A binder for this site has to solve two problems at once. The target, a DUF1285 domain-containing protein from Alphaproteobacteria, presents a greasy strip of leucine, valine and phenylalanine side chains along a helix, which calls for nonpolar cover. Around that strip lie charged groups, several glutamates along with an arginine and a lysine, and these call for partners of opposite charge. No binding effect described here was measured: structures and outcomes alike are computed predictions.

Target sequence (possibly one domain of the full protein): MSQKEIHNYDIRIATNGDWYHEGSKINRIELVKLFASVLHKKDDNKYWLITPKEEGTIEVDDAPFVITKFDHSGSNNSAKCWFTTNLGEEILLSKINPLRVEIDNQNNPRPYIYVFRGMEALILRSVYYEVVNFAVKDQSGEYGIWSDGSFFRIGYSD

Starting binder sequence: MKKSDYEEIVEEVLKDPGMKNIVRKILRSFDIKALEKAYEKYKEQGDPKANFLEFLLELYRKIQR

A model of the two together, with the target as the first chain:
């Protein structure tokens, strides 16, 4: 089995999903998609560009992806909710790609959806308002959204 | 995406030594013959994934040497 080279790439993903190399924004989405195609979150909670021969860490300020679009169809337990990342990945909210909401130290929600390879996308605030507007209350009094036969909780009103 | 758009992106990569180095390292990890087969398959099916594979193949050809 060949030995891998270990690197620290000078790449950073900002909270808004923009990618930077050596402090300069990468403006071409095709290059961003190329880098994202080998991006993983490992068990050390660091983000890595991983190839068979080389690995290198990058910096990620919050999540490596952001959600820029929310779509839905159906209602209640027949609903399907779709989230689209800034790189065009369409994700069905489901048990396989679940939503979770973290509350930060300023009591603001930070909602995430699981994408793949250990990684999540941060749902941008303007998109999250759409999610909240779609939400319904379950029997326990918690607000959430139905998708793909499951209920995903986002919190309580009041 | 237009083919001329890919050519512009490739030129930008070739002009930036740091970016070129990272891109070359990533592309060396790919099985180019498998990518070519996937490209032809998606192109015949009319699948938009063919566009991204075309970009990768063009970048690979220009950056290898």
């Amino acid at each position: 089995m060949s030995q891998k080279e270990i690197h620290n790439y000078d790449i950073r993903i900002a909270t808004n999903g923009d990618w930077y190399h050596e402090g300069s924004k990468i403006n071409r989405i095709e290059l961003v998609k190329l880098f994202a195609s080998v991006l993983h979150k490992k068990d050390d909670n660091k983000y890595w560009l991983i190839t068979p021969k080389e690995e290198g860490t990058i910096e990620v300020d919050d999540a490596p992806f952001v959600i820029t679009k929310f779509d839905h169809s159906g209602s209640n337990n027949s609903a399907k909710c779709w989230f689209t990342t800034n790189l065009g990945e369409e994700i069905l909210l489901s048990k396989i790609n679940p939503l979770r909401v973290e509350i930060d130290n300023q009591n603001n929600p930070r909602p995430y959806i699981y994408v793949f390879r250990g990684m999540e996308a941060l749902i941008l605030r303007s998109v999250y308002y759409e999610v909240v507007n779609f939400a319904v209350k379950d029997q326990s009094g918690e607000y959430g959204i139905w998708s793909d036969g499951s209920f995903f909780r986002i919190g309580y009103s009041d | 995406m237009k083919k001329s758009d890919y050519e512009e992106i490739v030129e930008e990569v070739l002009k930036d030594p740091g970016m070129k180095n990272i891109v070359r390292k990533i592309l060396r990890s790919f099985d180019i013959k498998a990518l070519e087969k996937a490209y032809e398959k998606y192109k015949e099916q009319g699948d938009p994934k063919a566009n991204f594979l075309e970009f990768l193949l063009e970048l690979y050809r220009k950056i290898q040497r």

In the starting model, three of the binder's helices met the target. Helix 1 faced target Arg28, Glu30 and Leu31. Helix 2 covered target Leu34 and Phe35 and reached the strands near Glu54. Helix 4 lay near target Glu30, Lys33 and Leu34. Each trial below altered the parent sequence, meaning the best design so far.

### Trial 1: Gly18Arg

Binder Gly18, near the start of helix 2, made only slight contact with target His21 and Glu22. The replacement put a long, positively charged side chain there. Predicted affinity fell, and the parent sequence stayed as it was. The model no longer placed the binder with confidence, so no new contacts can be read. An arginine might have been expected to attract Glu22, so its bulk, where glycine had no side chain, is the likelier problem.

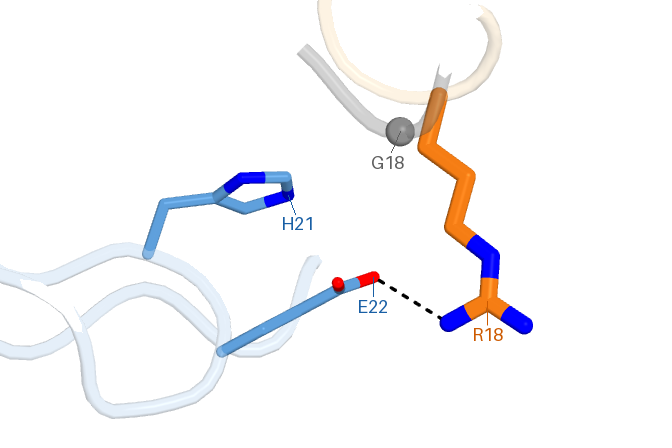
Close-up of Gly18Arg near target His21 and Glu22, with the old side chain in gray, the new one in orange and the target's residues in blue. The close-ups each come from a single predicted structure, whose polar contacts are dashed; the text follows the consensus of the predictions, so the two can differ.

### Trial 2: Ile26Gly

Ile26, in the middle of the binder's helix 2, sat against target Leu34, Phe35 and Val38. Glycine removed that side chain entirely. The variant ranked far lower than the parent sequence, which was kept. Its binding pose was too uncertain to show what replaced the lost contacts. The drop probably reflects the loss of nonpolar cover over three greasy target residues, though glycine also tends to loosen a helix.

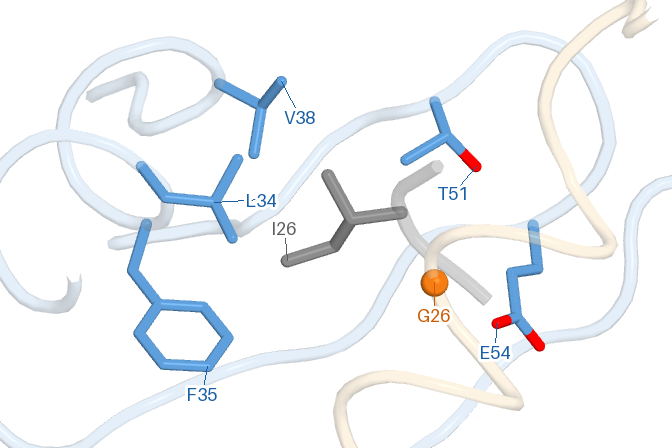
Close-up of Ile26Gly, with target Leu34, Phe35, Val38, Thr51 and Glu54.

### Trial 3: Ile9Glu

On helix 1, binder Ile9 nestled against target Arg28, Glu30 and Leu31. The replacement exchanged a greasy side chain for a negatively charged one. It ranked lower, and the parent sequence went forward unaltered. The predicted pose was again unreliable. A likely reason is that a charged group is a poor match for Leu31 and is repelled by Glu30, with nearby Arg28 apparently not making up for it.

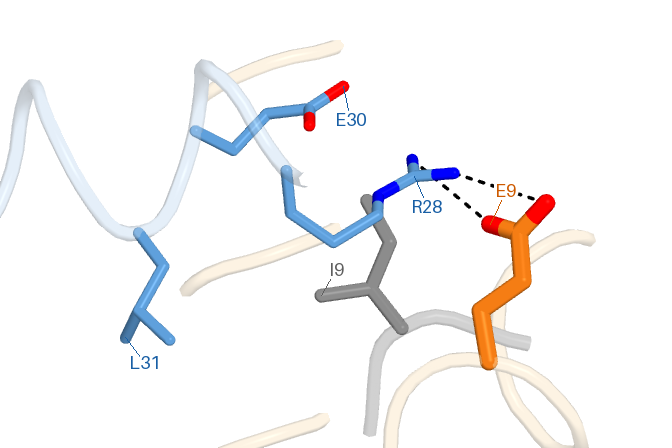
Close-up of Ile9Glu, with target Arg28, Glu30 and Leu31.

### Trial 4: Glu12Thr

Binder Glu12, one helical turn beyond Glu8, lay against target Arg28 and formed a salt bridge with it. Threonine is shorter and carries no charge. Predicted affinity fell with this replacement, so Glu12 remained in the parent sequence. No trustworthy set of new contacts emerged, but threonine cannot form a salt bridge, and losing that attraction to Arg28 plausibly accounts for the result.

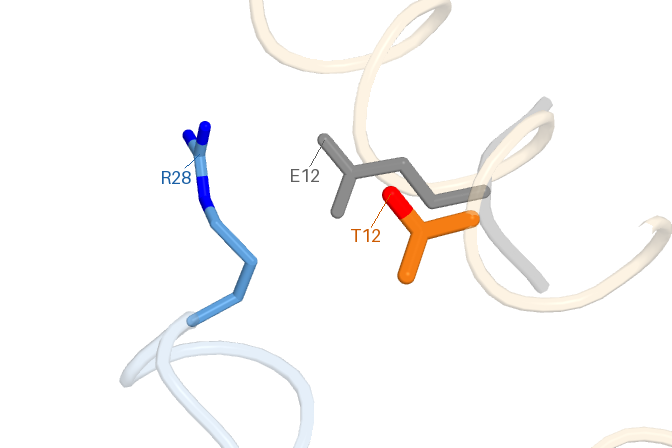
Close-up of Glu12Thr, with target Arg28.

### Trial 5: Phe55Lys

Phe55, on the binder's helix 4, rested against target Glu30. Lysine offered a positive charge to that glutamate in place of an aromatic ring. The variant ranked lower and was set aside. The model gave no dependable placement, so whether lysine ever paired with Glu30 is unknown. The broad nonpolar surface of phenylalanine was probably worth more here than a possible charge pair.

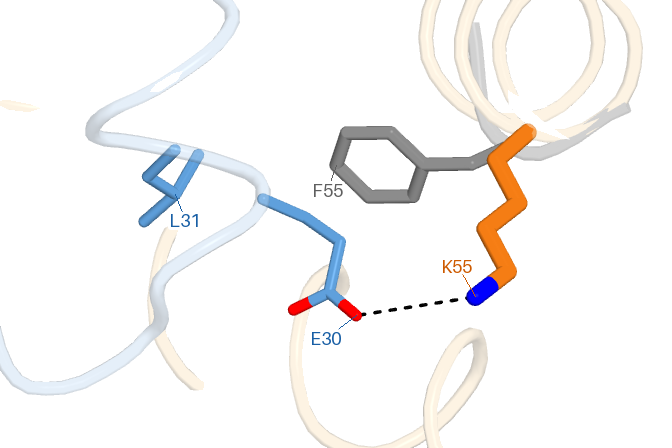
Close-up of Phe55Lys, with target Glu30 and Leu31.

### Trial 6: Lys25Ala

Binder Lys25, on helix 2, touched target Glu54 and formed a salt bridge with it. Alanine kept only a small nonpolar stub. Predicted affinity rose, and Ala25 entered the parent sequence. The new side chain still touched Glu54, but the salt bridge was gone. The contacts therefore do not explain the gain; they show only that this particular charge pair was not essential in the model.

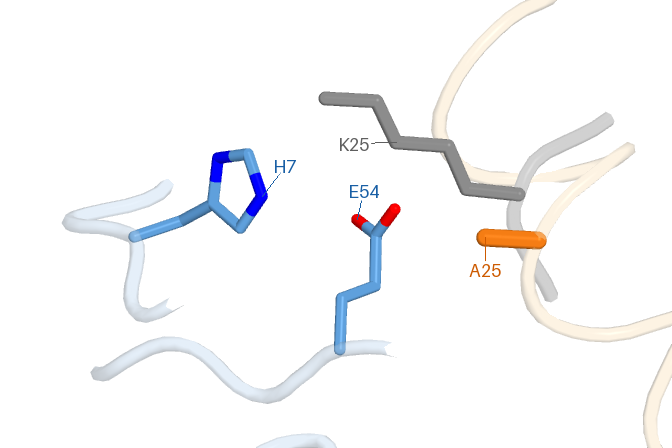
Close-up of Lys25Ala, with target His7 and Glu54.

### Trial 7: Gln64Met

Gln64 sat near the end of the binder's helix 4 and had no lasting contact with the target. The replacement traded a polar side chain for a nonpolar one of similar length. This version ranked higher than the parent sequence, so Met64 was carried forward. Methionine made no lasting target contact either, which leaves the improvement unexplained by the interface.

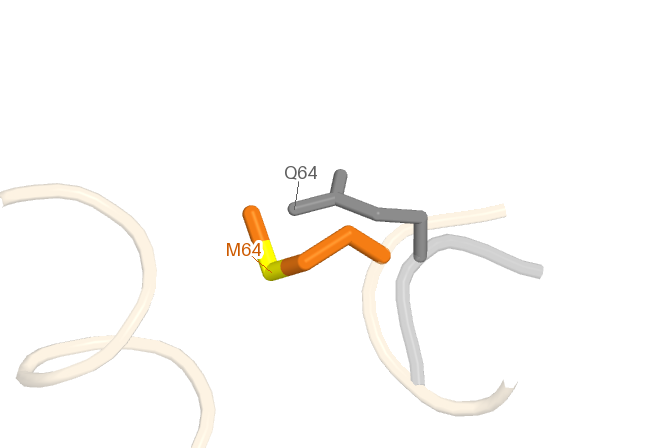
Close-up of Gln64Met, with no target residue near enough to be drawn.

### Trial 8: Val10Ala

Val10 lay on the binder's helix 1, without a steady contact to the target. Alanine shortened it while keeping it nonpolar. Again predicted affinity rose, and Ala10 joined the parent sequence. Ala10 itself touched nothing on the target. Elsewhere, Glu12 no longer lay closely against target Arg28, although their salt bridge persisted. Nothing in these contacts accounts for the better rank.

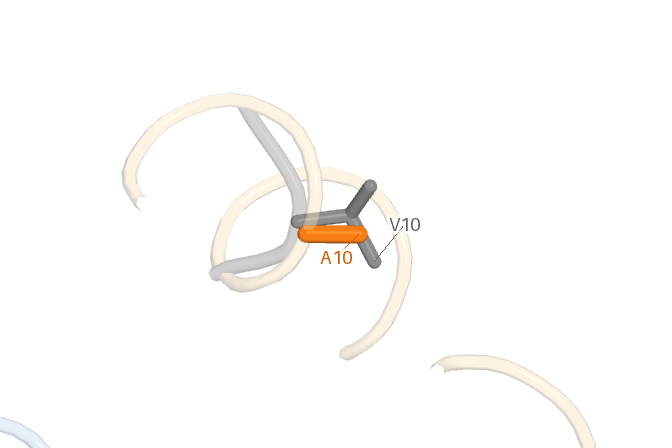
Close-up of Val10Ala, with no target residue near enough to be drawn.

### Trial 9: Glu12Tyr/Met19Val/Val23Phe

Three binder positions changed together. Glu12 held its salt bridge with target Arg28; Met19, on helix 2, covered target His21, Ile26 and Phe35; and Val23, one turn further along, lay against target Leu34 and Phe35. The combination ranked far lower, and none of it was kept. With no reliable pose, the new contacts are unknown. Tyrosine gave up the negative charge facing Arg28, while the other two replacements altered side-chain size against the greasy strip. The trial cannot say how much each contributed.

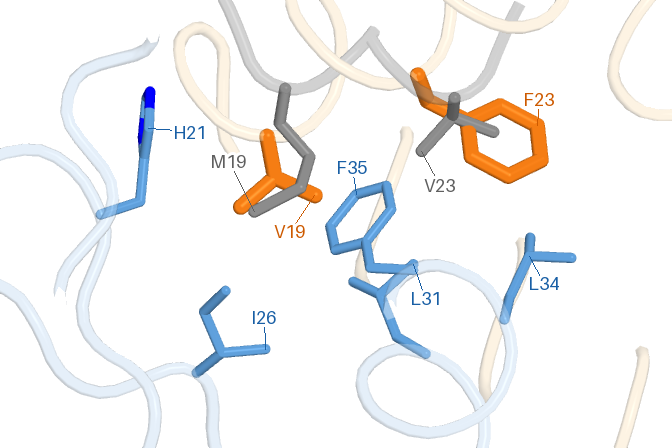
Close-up of Met19Val and Val23Phe, with target His21, Ile26, Leu31, Leu34 and Phe35.

### Trial 10: Asp5Lys/Asn21Arg/Phe30Tyr

Another triple replacement followed. Binder Asp5, on helix 1, and Asn21, on helix 2, had no steady target contacts, while Phe30, in the loop after helix 2, touched target Leu34. Predicted affinity rose, and all three replacements entered the parent sequence. Lys5 formed a salt bridge with target Glu30. Arg21 formed salt bridges with target Glu5 and Glu54 and a hydrogen bond to His7. Tyr30 made only slight contact with Ser37. Binder Tyr6 newly touched Glu30 and Ile22 reached Ile11, while Met1 lost Glu30. Positive charges meeting target glutamates may have helped, but the gain cannot be assigned to any one replacement.

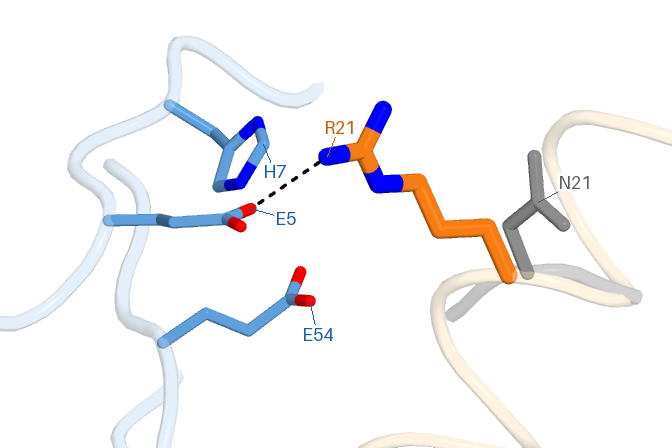
Close-up of Asn21Arg, with target Glu5, His7 and Glu54.

### Trial 11: Arg21Tyr

This trial revisited position 21, where binder Arg21 now held salt bridges with target Glu5 and Glu54 and a hydrogen bond to His7. Tyrosine replaced the charge with a polar aromatic ring. The two versions ranked about level, and Arg21 was retained. Tyr21 lay against His7 and Glu54 and formed a hydrogen bond to Glu54. Those contacts may have offset the lost salt bridges, suggesting that this spot accepts more than one kind of chemistry.

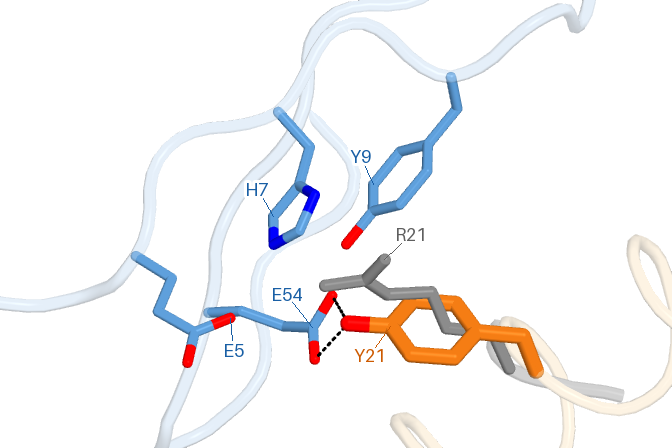
Close-up of Arg21Tyr, with target Glu5, His7, Tyr9 and Glu54.

### Trial 12: Ile22Val

Binder Ile22, on helix 2, filled a space beside target Tyr9, Ile11 and Phe35. Valine is the same kind of side chain, one carbon smaller. Even so, the variant ranked lower, and Ile22 stayed. Val22 still touched Tyr9 and Phe35 but no longer reached Ile11. The smaller side chain probably left this greasy surface less fully covered.

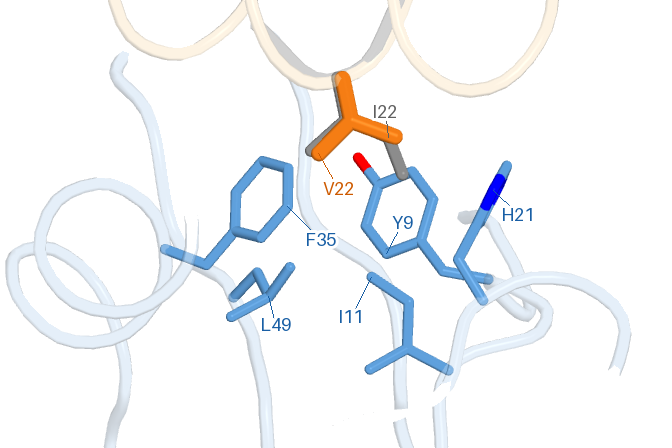
Close-up of Ile22Val, with target Tyr9, Ile11, His21, Phe35 and Leu49.

### Trial 13: Met19Leu

Met19 again covered target His21, Ile26 and Phe35. Here leucine, also nonpolar and of comparable bulk, replaced it alone. Predicted affinity was essentially unchanged, and the parent sequence kept Met19. Leu19 stayed against His21 and Phe35 but lost Ile26, and binder Ile9 lost its contact with Leu31. A similar greasy bulk over Phe35 may be why these losses cost little.

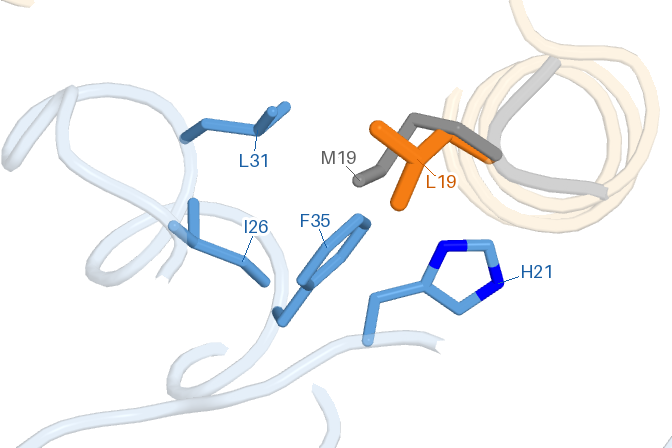
Close-up of Met19Leu, with target His21, Ile26, Leu31 and Phe35.

### Trial 14: Leu59Ile

Leu59, on the binder's helix 4, only grazed target Leu34. Isoleucine has the same size and a different branching pattern. There was no meaningful shift in rank, so Leu59 remained. The new side chain grazed Leu31 instead. One slight nonpolar contact replaced another, consistent with the flat result.

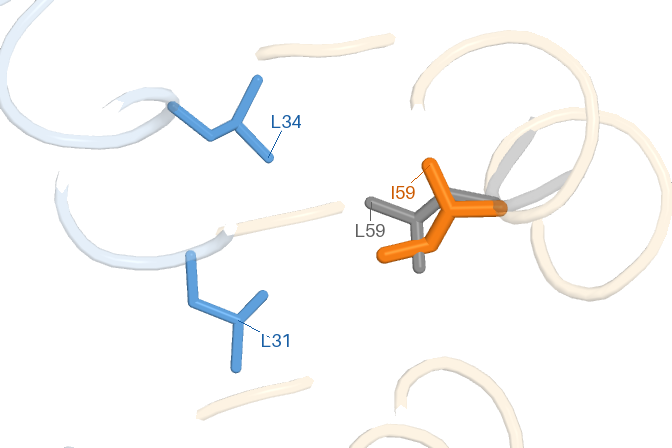
Close-up of Leu59Ile, with target Leu31 and Leu34.

### Trial 15: Glu12Lys

Binder Glu12 still held its salt bridge with target Arg28. Lysine reversed the charge at that position. The variant ranked lower than the parent sequence, and Glu12 was retained. Lys12 made no steady target contact, and neighboring Glu8 also lost its salt bridge with Arg28. Repulsion between like charges is the probable reason.

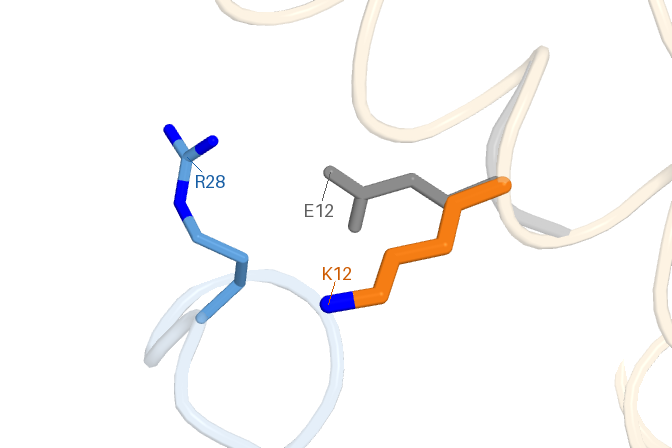
Close-up of Glu12Lys, with target Arg28.

### Trial 16: Glu58Val

Glu58, on helix 4 of the binder, had no steady contact with the target. The replacement exchanged its charge for a small nonpolar side chain. Predicted affinity stayed about where it was, and Glu58 was kept. Val58 found no steady contact either, in keeping with a position that contributes little directly to the interface.

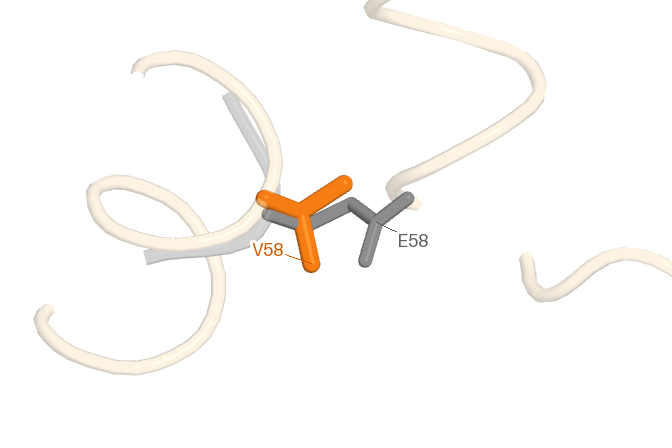
Close-up of Glu58Val, with no target residue near enough to be drawn.

### The resulting design

The best design was the parent sequence formed in trial 10. It carries Asp5Lys, Val10Ala, Asn21Arg, Lys25Ala, Phe30Tyr and Gln64Met, and it ranked far higher than the starting binder, with a confidently predicted interface.

Final binder sequence: MKKSKYEEIAEEVLKDPGMKRIVRAILRSYDIKALEKAYEKYKEQGDPKANFLEFLLELYRKIMR

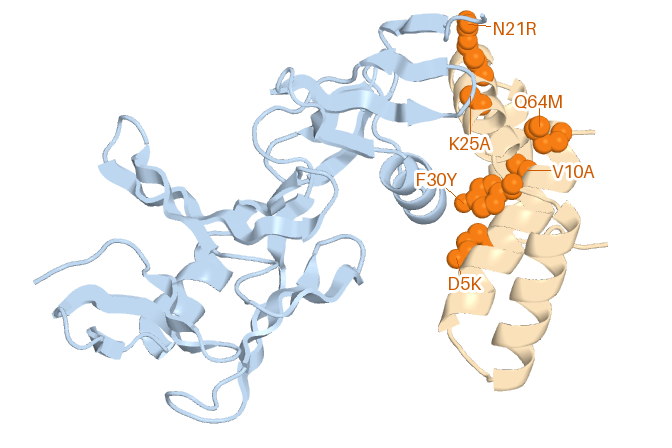
The whole final complex, with the target in pale blue, the binder in pale orange and the side chains that differ from the start shown as orange spheres.

### What this target wants from a binder

The predictions favor a nonpolar core on helix 2. Position 26 needs a greasy side chain against target Leu34, Phe35 and Val38; glycine was severely penalized. Position 22 favors isoleucine over the smaller valine. Position 19 accepts methionine or leucine, while valine there, and phenylalanine at position 23, were tried only within a failed combination and remain unresolved. On the flanking helices, Ile9 and Phe55 suit their places better than the charged side chains tried.

Charge matters most clearly at position 12, where glutamate faces target Arg28. Threonine and lysine each ranked lower there, as did the combination containing tyrosine. Near target Glu5, Glu30 and Glu54, positive side chains at positions 5 and 21 are promising, but they arrived together with a third replacement, and tyrosine matched arginine at position 21. Nor is every salt bridge worth keeping, since alanine outranked lysine at position 25.

The predictions advise against bulk at Gly18, lost nonpolar cover over the greasy strip, and positive charge facing Arg28. The gains at positions 10 and 64 are a reminder that a replacement can improve a predicted rank without any visible contact to explain it.